Student: How does a small protein hold on to a site that mixes greasy side chains, charges and strand backbone? The target is an M10 family metallopeptidase C-terminal domain-containing protein from Marinomonas.

Target sequence: MSDLKYQLGSTGNDSLYGSNDQRDGLYGMEGHDSLYGLGGDDLLYGGSGNDYLSGGEGADTFRFKIAPSDRPFERDVIEDFNTDEGDLLWLSSWNEHNLNYELEQKGDNTLITITTDAGSYIATNEILLLGVQTTDLTSDSYDFYAHG

Starting 93-residue minibinder: DKPVDYTLTSYMLRVFRKEFDKQFPDIDISRQDLIDFVLKFIKELHNELVKKGIKPDLDLKSLPKLIKHFRKYLKKNRDEVRKNYKEKHHHHR

The predicted pose of the binder on its target:
Amino acid sequence: MSDLKYQLGSTGNDSLYGSNDQRDGLYGMEGHDSLYGLGGDDLLYGGSGNDYLSGGEGADTFRFKIAPSDRPFERDVIEDFNTDEGDLLWLSSWNEHNLNYELEQKGDNTLITITTDAGSYIATNEILLLGVQTTDLTSDSYDFYAHG
Amino acid sequence: DKPVDYTLTSYMLRVFRKEFDKQFPDIDISRQDLIDFVLKFIKELHNELVKKGIKPDLDLKSLPKLIKHFRKYLKKNRDEVRKNYKEKHHHHR
Repeated sequence: MSDLKYQLGSTGNDSLYGSNDQRDGLYGMEGHDSLYGLGGDDLLYGGSGNDYLSGGEGADTFRFKIAPSDRPFERDVIEDFNTDEGDLLWLSSWNEHNLNYELEQKGDNTLITITTDAGSYIATNEILLLGVQTTDLTSDSYDFYAHG
Repeated sequence: DKPVDYTLTSYMLRVFRKEFDKQFPDIDISRQDLIDFVLKFIKELHNELVKKGIKPDLDLKSLPKLIKHFRKYLKKNRDEVRKNYKEKHHHHR
């Protein structure tokens, strides 16, 4: 995705909006950010902090990088994860450790708890998928970059 | 500080990868991790220049100047890079 147009958030809380017809890369950076991809096949990366993500229409990728245990706990929310549109959770680790995850149905929502499989580092991130049943998620909904 | 729009072309990314590989020939960074790293660098450089009262556009839009800053950034962050990214296998297989 070498020619993407990116929006790079500030150190504060940002609201970033993509365009309806273009593939956008929205990087929230630090802070508690709201990212709205709108139309197109977008890449959304909240960064650090508790972020609110909406891909909109299209096959969107929601990127999460799992921090080491000495970083703040983070919980992110995806408003509109849609398996039928080919939305993807793209998970990786800041270190070489394997990622582990658990799915839990929370009312109408799916909670994903992600931990590193780490010796000296245990990091926990949560991703809440609004309006998504755990049984709707398949192996095609995830891409893991554990160990790079 | 304020959000920054930035276009990262495939040509620029190839130049950034070449510079990264010079400094870290033993690290196998994925394409997307390199993009993440470069965009963080761009944002930090932007903020640094604004803090110094320098208009960022001249340096951010000139690839030679940008790469000069990137080399310094790689040296400054050497320990963080080695902590965050996995080394390549050492036999040339």

Tutor: It has to cover nonpolar surface while replacing the hydrogen bonds that polar groups had with water. All structures and outcomes here are computed, not measured. Initially, the binder's first strand pairs with the target's backbone at Y6 and L8, while its second helix lies across target Y27 and R63. Each step modifies the running best.

Student: Binder N84, in the third helix, rests against target W94. Is N84D a good idea or a bad idea for binding?

Tutor: A good idea: predicted affinity rises, and it becomes the running best. D84 touches target A67 and hydrogen-bonds to S69, including its backbone. A carboxylate is a strong acceptor, which probably suits this loop. Binder Y85 also gains a hydrogen bond to target K65.

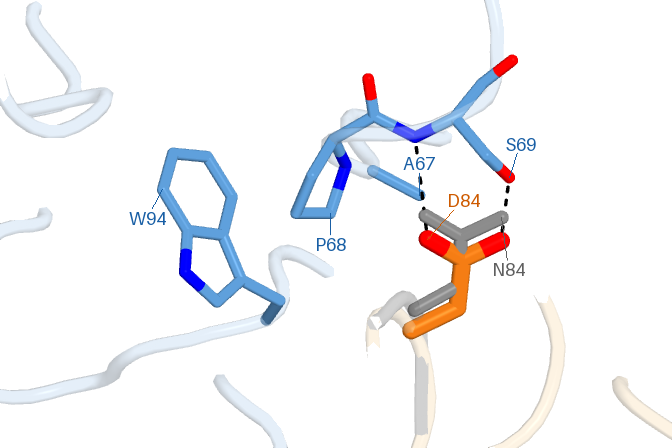
N84D near target A67, P68, S69 and W94, with the old side chain gray, the new one orange and target residues blue. Each close-up shows one of several predicted models, with close polar atoms joined by dashes; the discussion ignores those that don't recur across predictions.

Student: Binder L8, in the strand, lies against target Y6 and makes a backbone hydrogen bond with target L4. Is L8G expected to enhance or reduce affinity?

Tutor: To reduce it greatly. No reliable bound arrangement emerges, so new contacts are unknown. Glycine presumably removes nonpolar cover and loosens the strand.

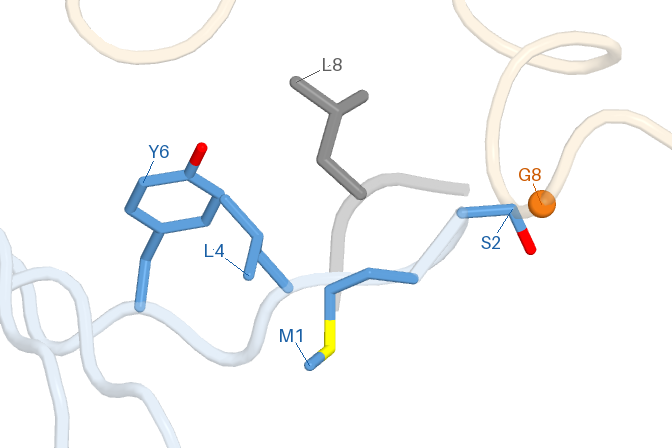
L8G, overlaid on the earlier design's pose, near target L4 and Y6.

Student: Binder D84 now engages target A67 and S69. True or false: D84T changes binding very little.

Tutor: False; predicted binding deteriorates sharply. T84 keeps no consistent contact with the target. Its short, branched, neutral side chain apparently cannot stand in for the carboxylate.

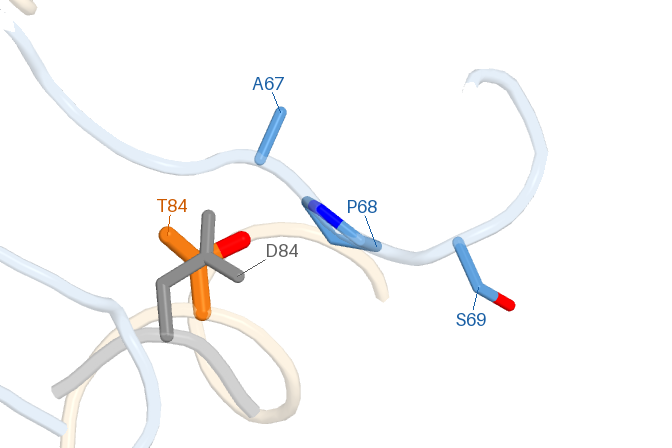
D84T beside target A67, P68 and S69.

Student: Binder Y85, in a loop, hydrogen-bonds to target K65 and touches H147. Is binding lost with Y85D?

Tutor: Yes, modelled binding declines steeply. D85 finds no lasting partner, and neighboring D84 loses its hold on target A67 and the S69 backbone. An acid might seem to suit lysine, but aspartate probably lacks tyrosine's reach.

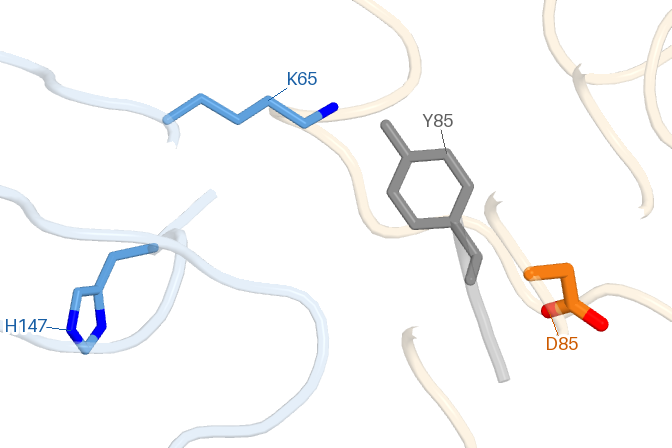
Y85D with target K65 and H147.

Student: Binder D1 touches target S10 and hydrogen-bonds to T11, while binder T9 meets target D3. Would D1K/T9Q strengthen the grip?

Tutor: No, the predicted grip is far weaker. K1 only grazes target S10 and G12, while Q9 still meets D3. Losing the aspartate's hydrogen bonds is a plausible cause, but the mutations aren't separated.

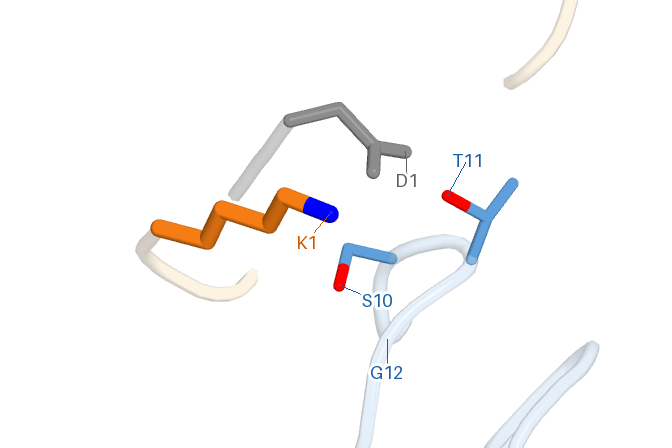
D1K near target S10, T11 and G12, with the old binder overlaid on the new pose.

Student: Binder L60 sits in a loop, without any persistent target contact. What about L60E, good idea or bad?

Tutor: Good; computed affinity rises, and the running best now carries N84D/L60E. E60 also stays clear of the target. Binder V4 and Y6 gain contact with target L8 while binder I42 loses it, but the contacts don't explain how this distant change helps.

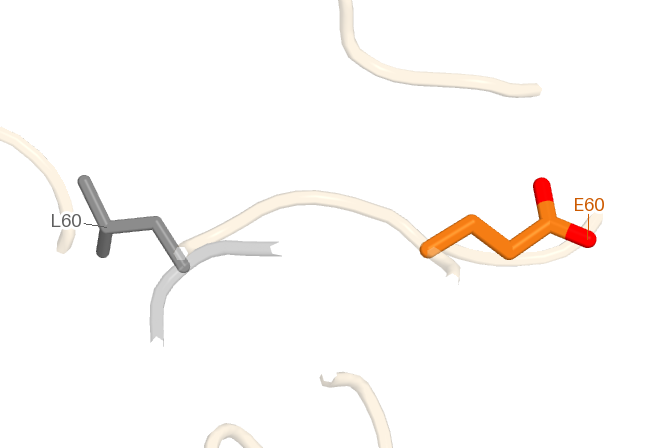
L60E, with the old binder overlaid on the new pose and no target residue close enough to draw.

Student: Binder D1 still bonds to target T11, and binder T7, in the strand, touches target D3. Should D1T/T7W enhance or reduce affinity?

Tutor: It is expected to reduce it greatly, and the complex cannot be placed with confidence. Threonine may forfeit the aspartate's bonds, or tryptophan may crowd the strand.

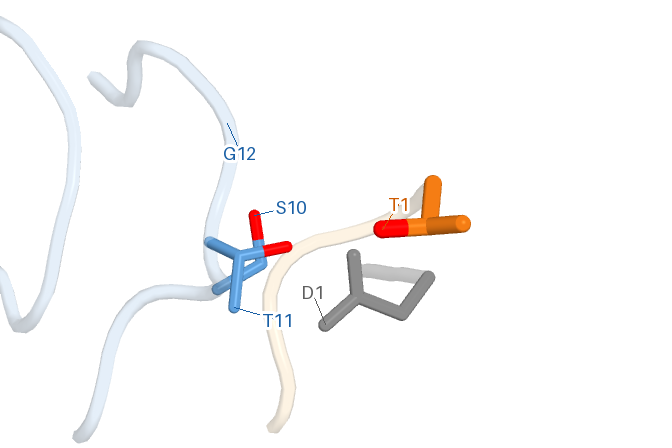
D1T, from the D1T/T7W pair, near target S10, T11 and G12.

Student: Binder Y6 pairs its backbone with target Y6 and leans on target L8. True or false: Y6V makes little difference.

Tutor: True, in the prediction, so the running best keeps tyrosine. V6 preserves both interactions, though binder P3 slips off target G9 and L16. Backbone pairing needs no aromatic ring, and valine suits strands, which may explain the tolerance.

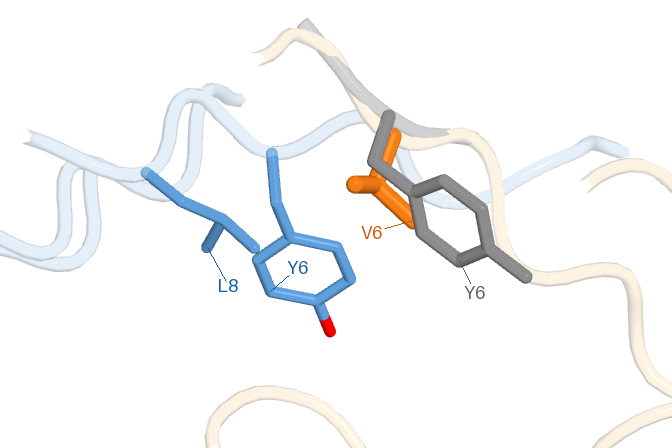
Binder Y6V opposite target Y6 and L8.

Student: Binder T9 brushes target S2 and D3. Binder Q32, in the second helix, hydrogen-bonds to target Y27 and touches R63 and W90. Is binding lost with T9Q/Q32E?

Tutor: Yes, predicted binding declines. Q9 contacts target D3, while E32 retains only W90. Glutamate cannot donate a hydrogen bond as glutamine's amide can, which might matter beside target Y27, though T9Q could also contribute.

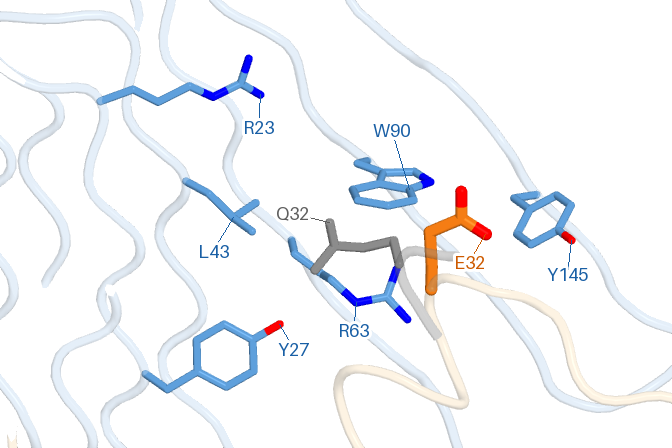
Q32E among target Y27, R63 and W90.

Student: In the same helix, binder D33 forms salt bridges with target R63 and K65. Would D33K tighten the hold?

Tutor: No, it is predicted to weaken it drastically, leaving no trustworthy pose. The likely reason is that a positive charge now faces a positive patch.

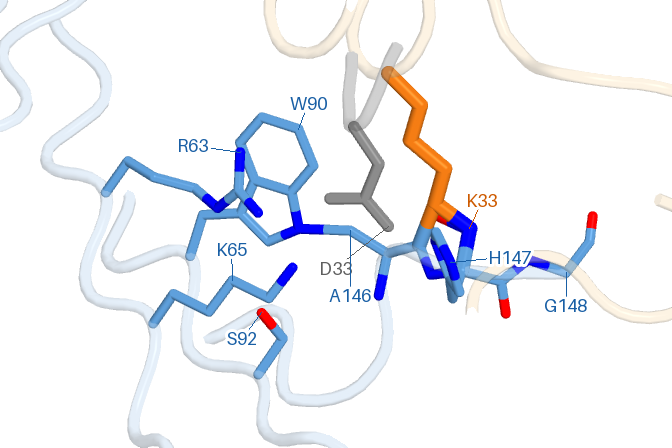
D33K near target R63, K65, W90 and S92.

Student: Farther along that helix, binder K43 lies against target L8. Good idea or bad to make K43E?

Tutor: Bad; predicted binding plunges, and the docking is uncertain. Lysine's long hydrocarbon stem can cover a leucine, whereas glutamate is shorter and would bring negative charge near target E30. Either could be responsible.

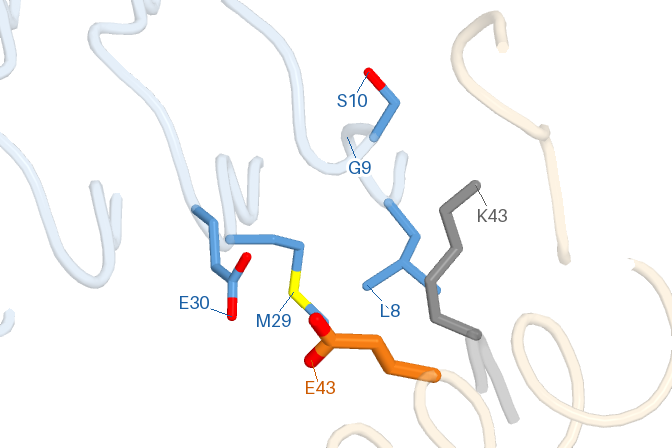
K43E near target L8, M29 and E30.

Student: Back to binder L8, which meets target L4 and Y6. Is L8W expected to enhance or reduce affinity?

Tutor: To reduce it severely, again without a dependable pose. Since glycine also fares poorly, I infer that this spot needs a nonpolar side chain of about leucine's size.

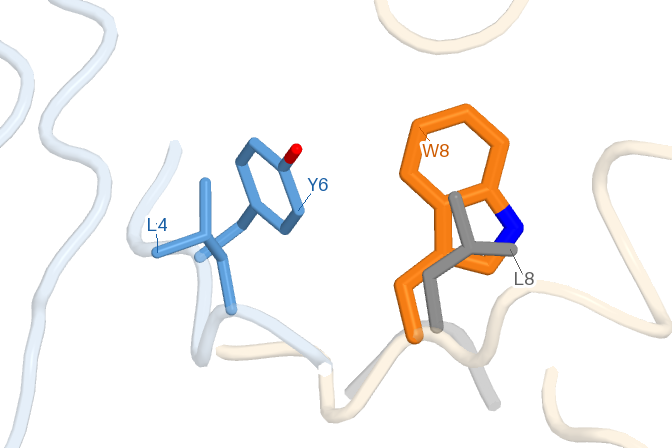
Binder L8W beside target L4 and Y6.

Student: Binder T9 only skims target S2 and D3, and binder E87, in a loop, has no regular partner. True or false: T9S/E87L changes binding very little.

Tutor: False; predicted binding improves, and both mutations join the running best. S9 just brushes target D3 and L87 makes no stable contact, though binder K86 now reaches target H147. The effect may be indirect, and neither mutation can be credited alone.

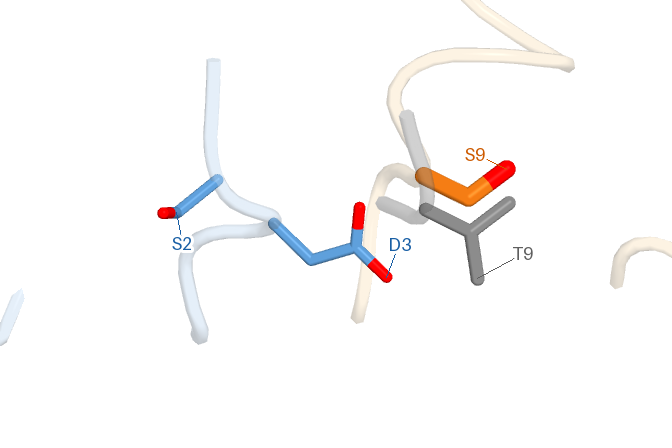
T9S, from the T9S/E87L pair, near target S2 and D3.

Student: Binder D84 now nestles against target A67, P68 and S69 and bonds to S69, but sits near the like charge of target D70. Is binding lost with D84L?

Tutor: Yes, computed binding declines. L84 touches target W94 instead, and binder K40 loses its salt bridge to target D70. Taken with asparagine and threonine, this suggests that aspartate's hydrogen bonds outweigh the nearby repulsion.

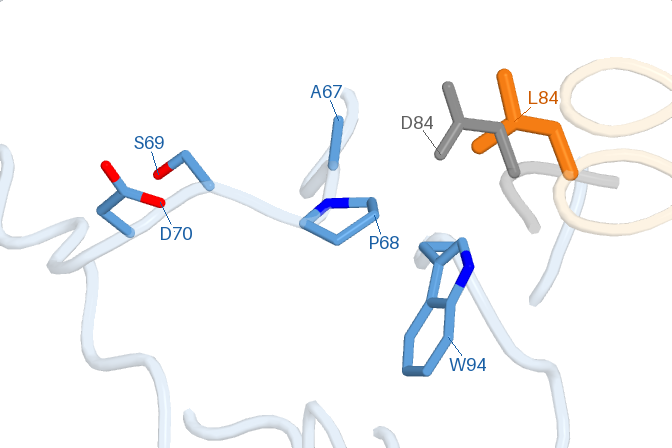
D84L with target A67, P68, S69, D70 and W94.

Student: Binder P3 contacts target G9, D14 and L16, while binder V4 touches target L8 and pairs with its backbone. Would P3R/V4L strengthen the grip?

Tutor: No, the modelled grip weakens greatly. R3 keeps target D14 and L16 and bonds to the S15 backbone, and L4 preserves valine's interactions, but binder Y6 leaves target L8. Perhaps proline's rigidity or valine's shape helps seat the strand; the contacts hardly explain so large a drop.

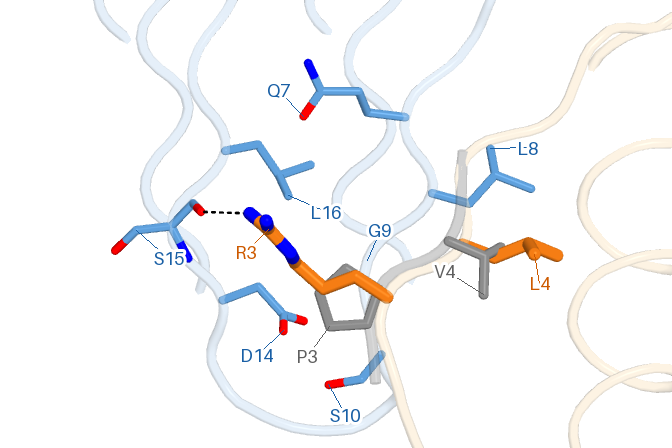
P3R/V4L near target L8, G9, D14, S15 and L16.

Student: Binder Y6 still pairs with target Y6 and touches target L8. Is Y6I a good idea or a bad one?

Tutor: A bad one; predicted binding drops. I6 keeps both interactions and adds side-chain contact with target Y6. Binder P3 loses target G9 and L16, as it does with Y6V, but here binder V4 also loses side-chain contact with target L8. Isoleucine's extra carbon may nudge the strand out of place.

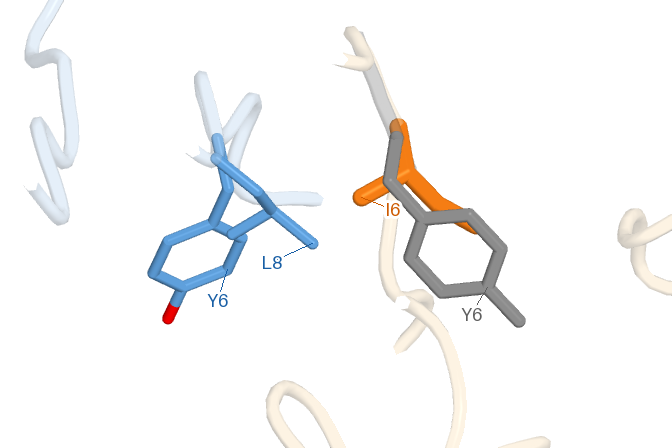
Binder Y6I opposite target Y6 and L8.

Student: Binder E80, in the third helix, rests on target S69. Should E80Q enhance or reduce affinity?

Tutor: It is expected to reduce it. Q80 scarcely reaches S69, binder D84 loses its bond to the S69 backbone, and binder K40 loses its salt bridge to target D70. The charge may help position this helix against the target's loop.

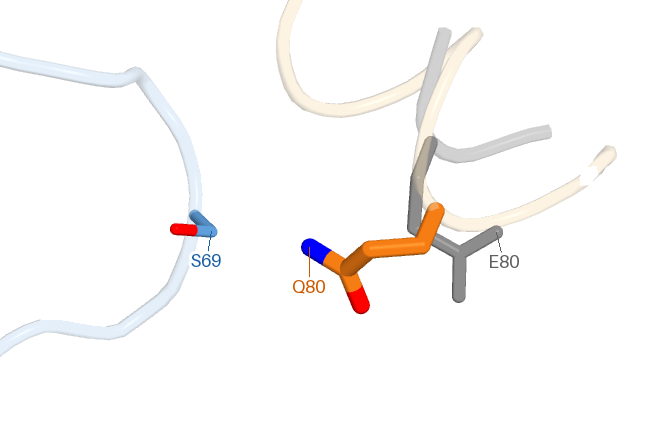
E80Q beside target S69.

Student: Binder V4 pairs with target L8, and binder Q32 engages target Y27, R63 and W90. True or false: V4A/Q32R changes binding very little.

Tutor: False; predicted binding deteriorates greatly, with no credible placement of the binder. Alanine offers less nonpolar surface, and arginine could repel target R63, but their shares are unknown.

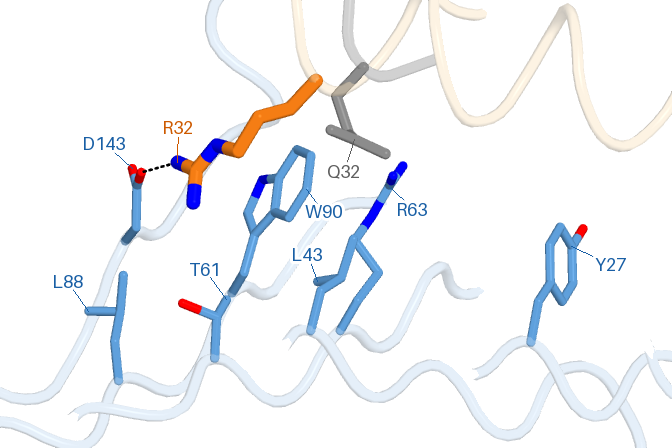
Q32R, from the V4A/Q32R pair, near target Y27, R63 and W90.

Student: Which design comes out best overall?

Tutor: The one carrying T9S/L60E/N84D/E87L. It is predicted to bind far better than the start, with a confidently modelled interface.

Final sequence: DKPVDYTLSSYMLRVFRKEFDKQFPDIDISRQDLIDFVLKFIKELHNELVKKGIKPDLDEKSLPKLIKHFRKYLKKNRDEVRKDYKLKHHHHR

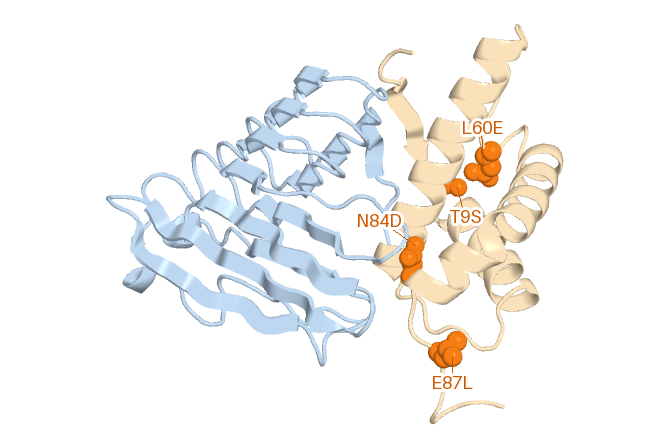
The final complex, with the target pale blue, the binder pale orange and side chains that differ from the start as orange spheres.

Student: So what does this target want from a binder?

Tutor: The predictions favor a strand paired with the target's backbone at Y6 and L8, carrying leucine at binder position 8 and tyrosine or valine at 6. They also support keeping binder D1, P3 and V4, though these change only in paired mutations.

In the second helix, they favor an acid at 33 facing target R63, lysine at 43 over target L8 and, less certainly, glutamine at 32. Binder I35, D36 and L39 also sit in this interface but are untested. Farther along, they favor binder E80 and D84 at the target's S69 loop, and Y85 reaching target K65.

They argue against reversing the charges at binder 33 or 43, neutralizing 80 or 84, putting glycine or tryptophan at 8, using isoleucine at 6, and shortening 85 to aspartate. Positions with little or no target contact are worth exploring too, since L60E and T9S/E87L both improve predicted binding.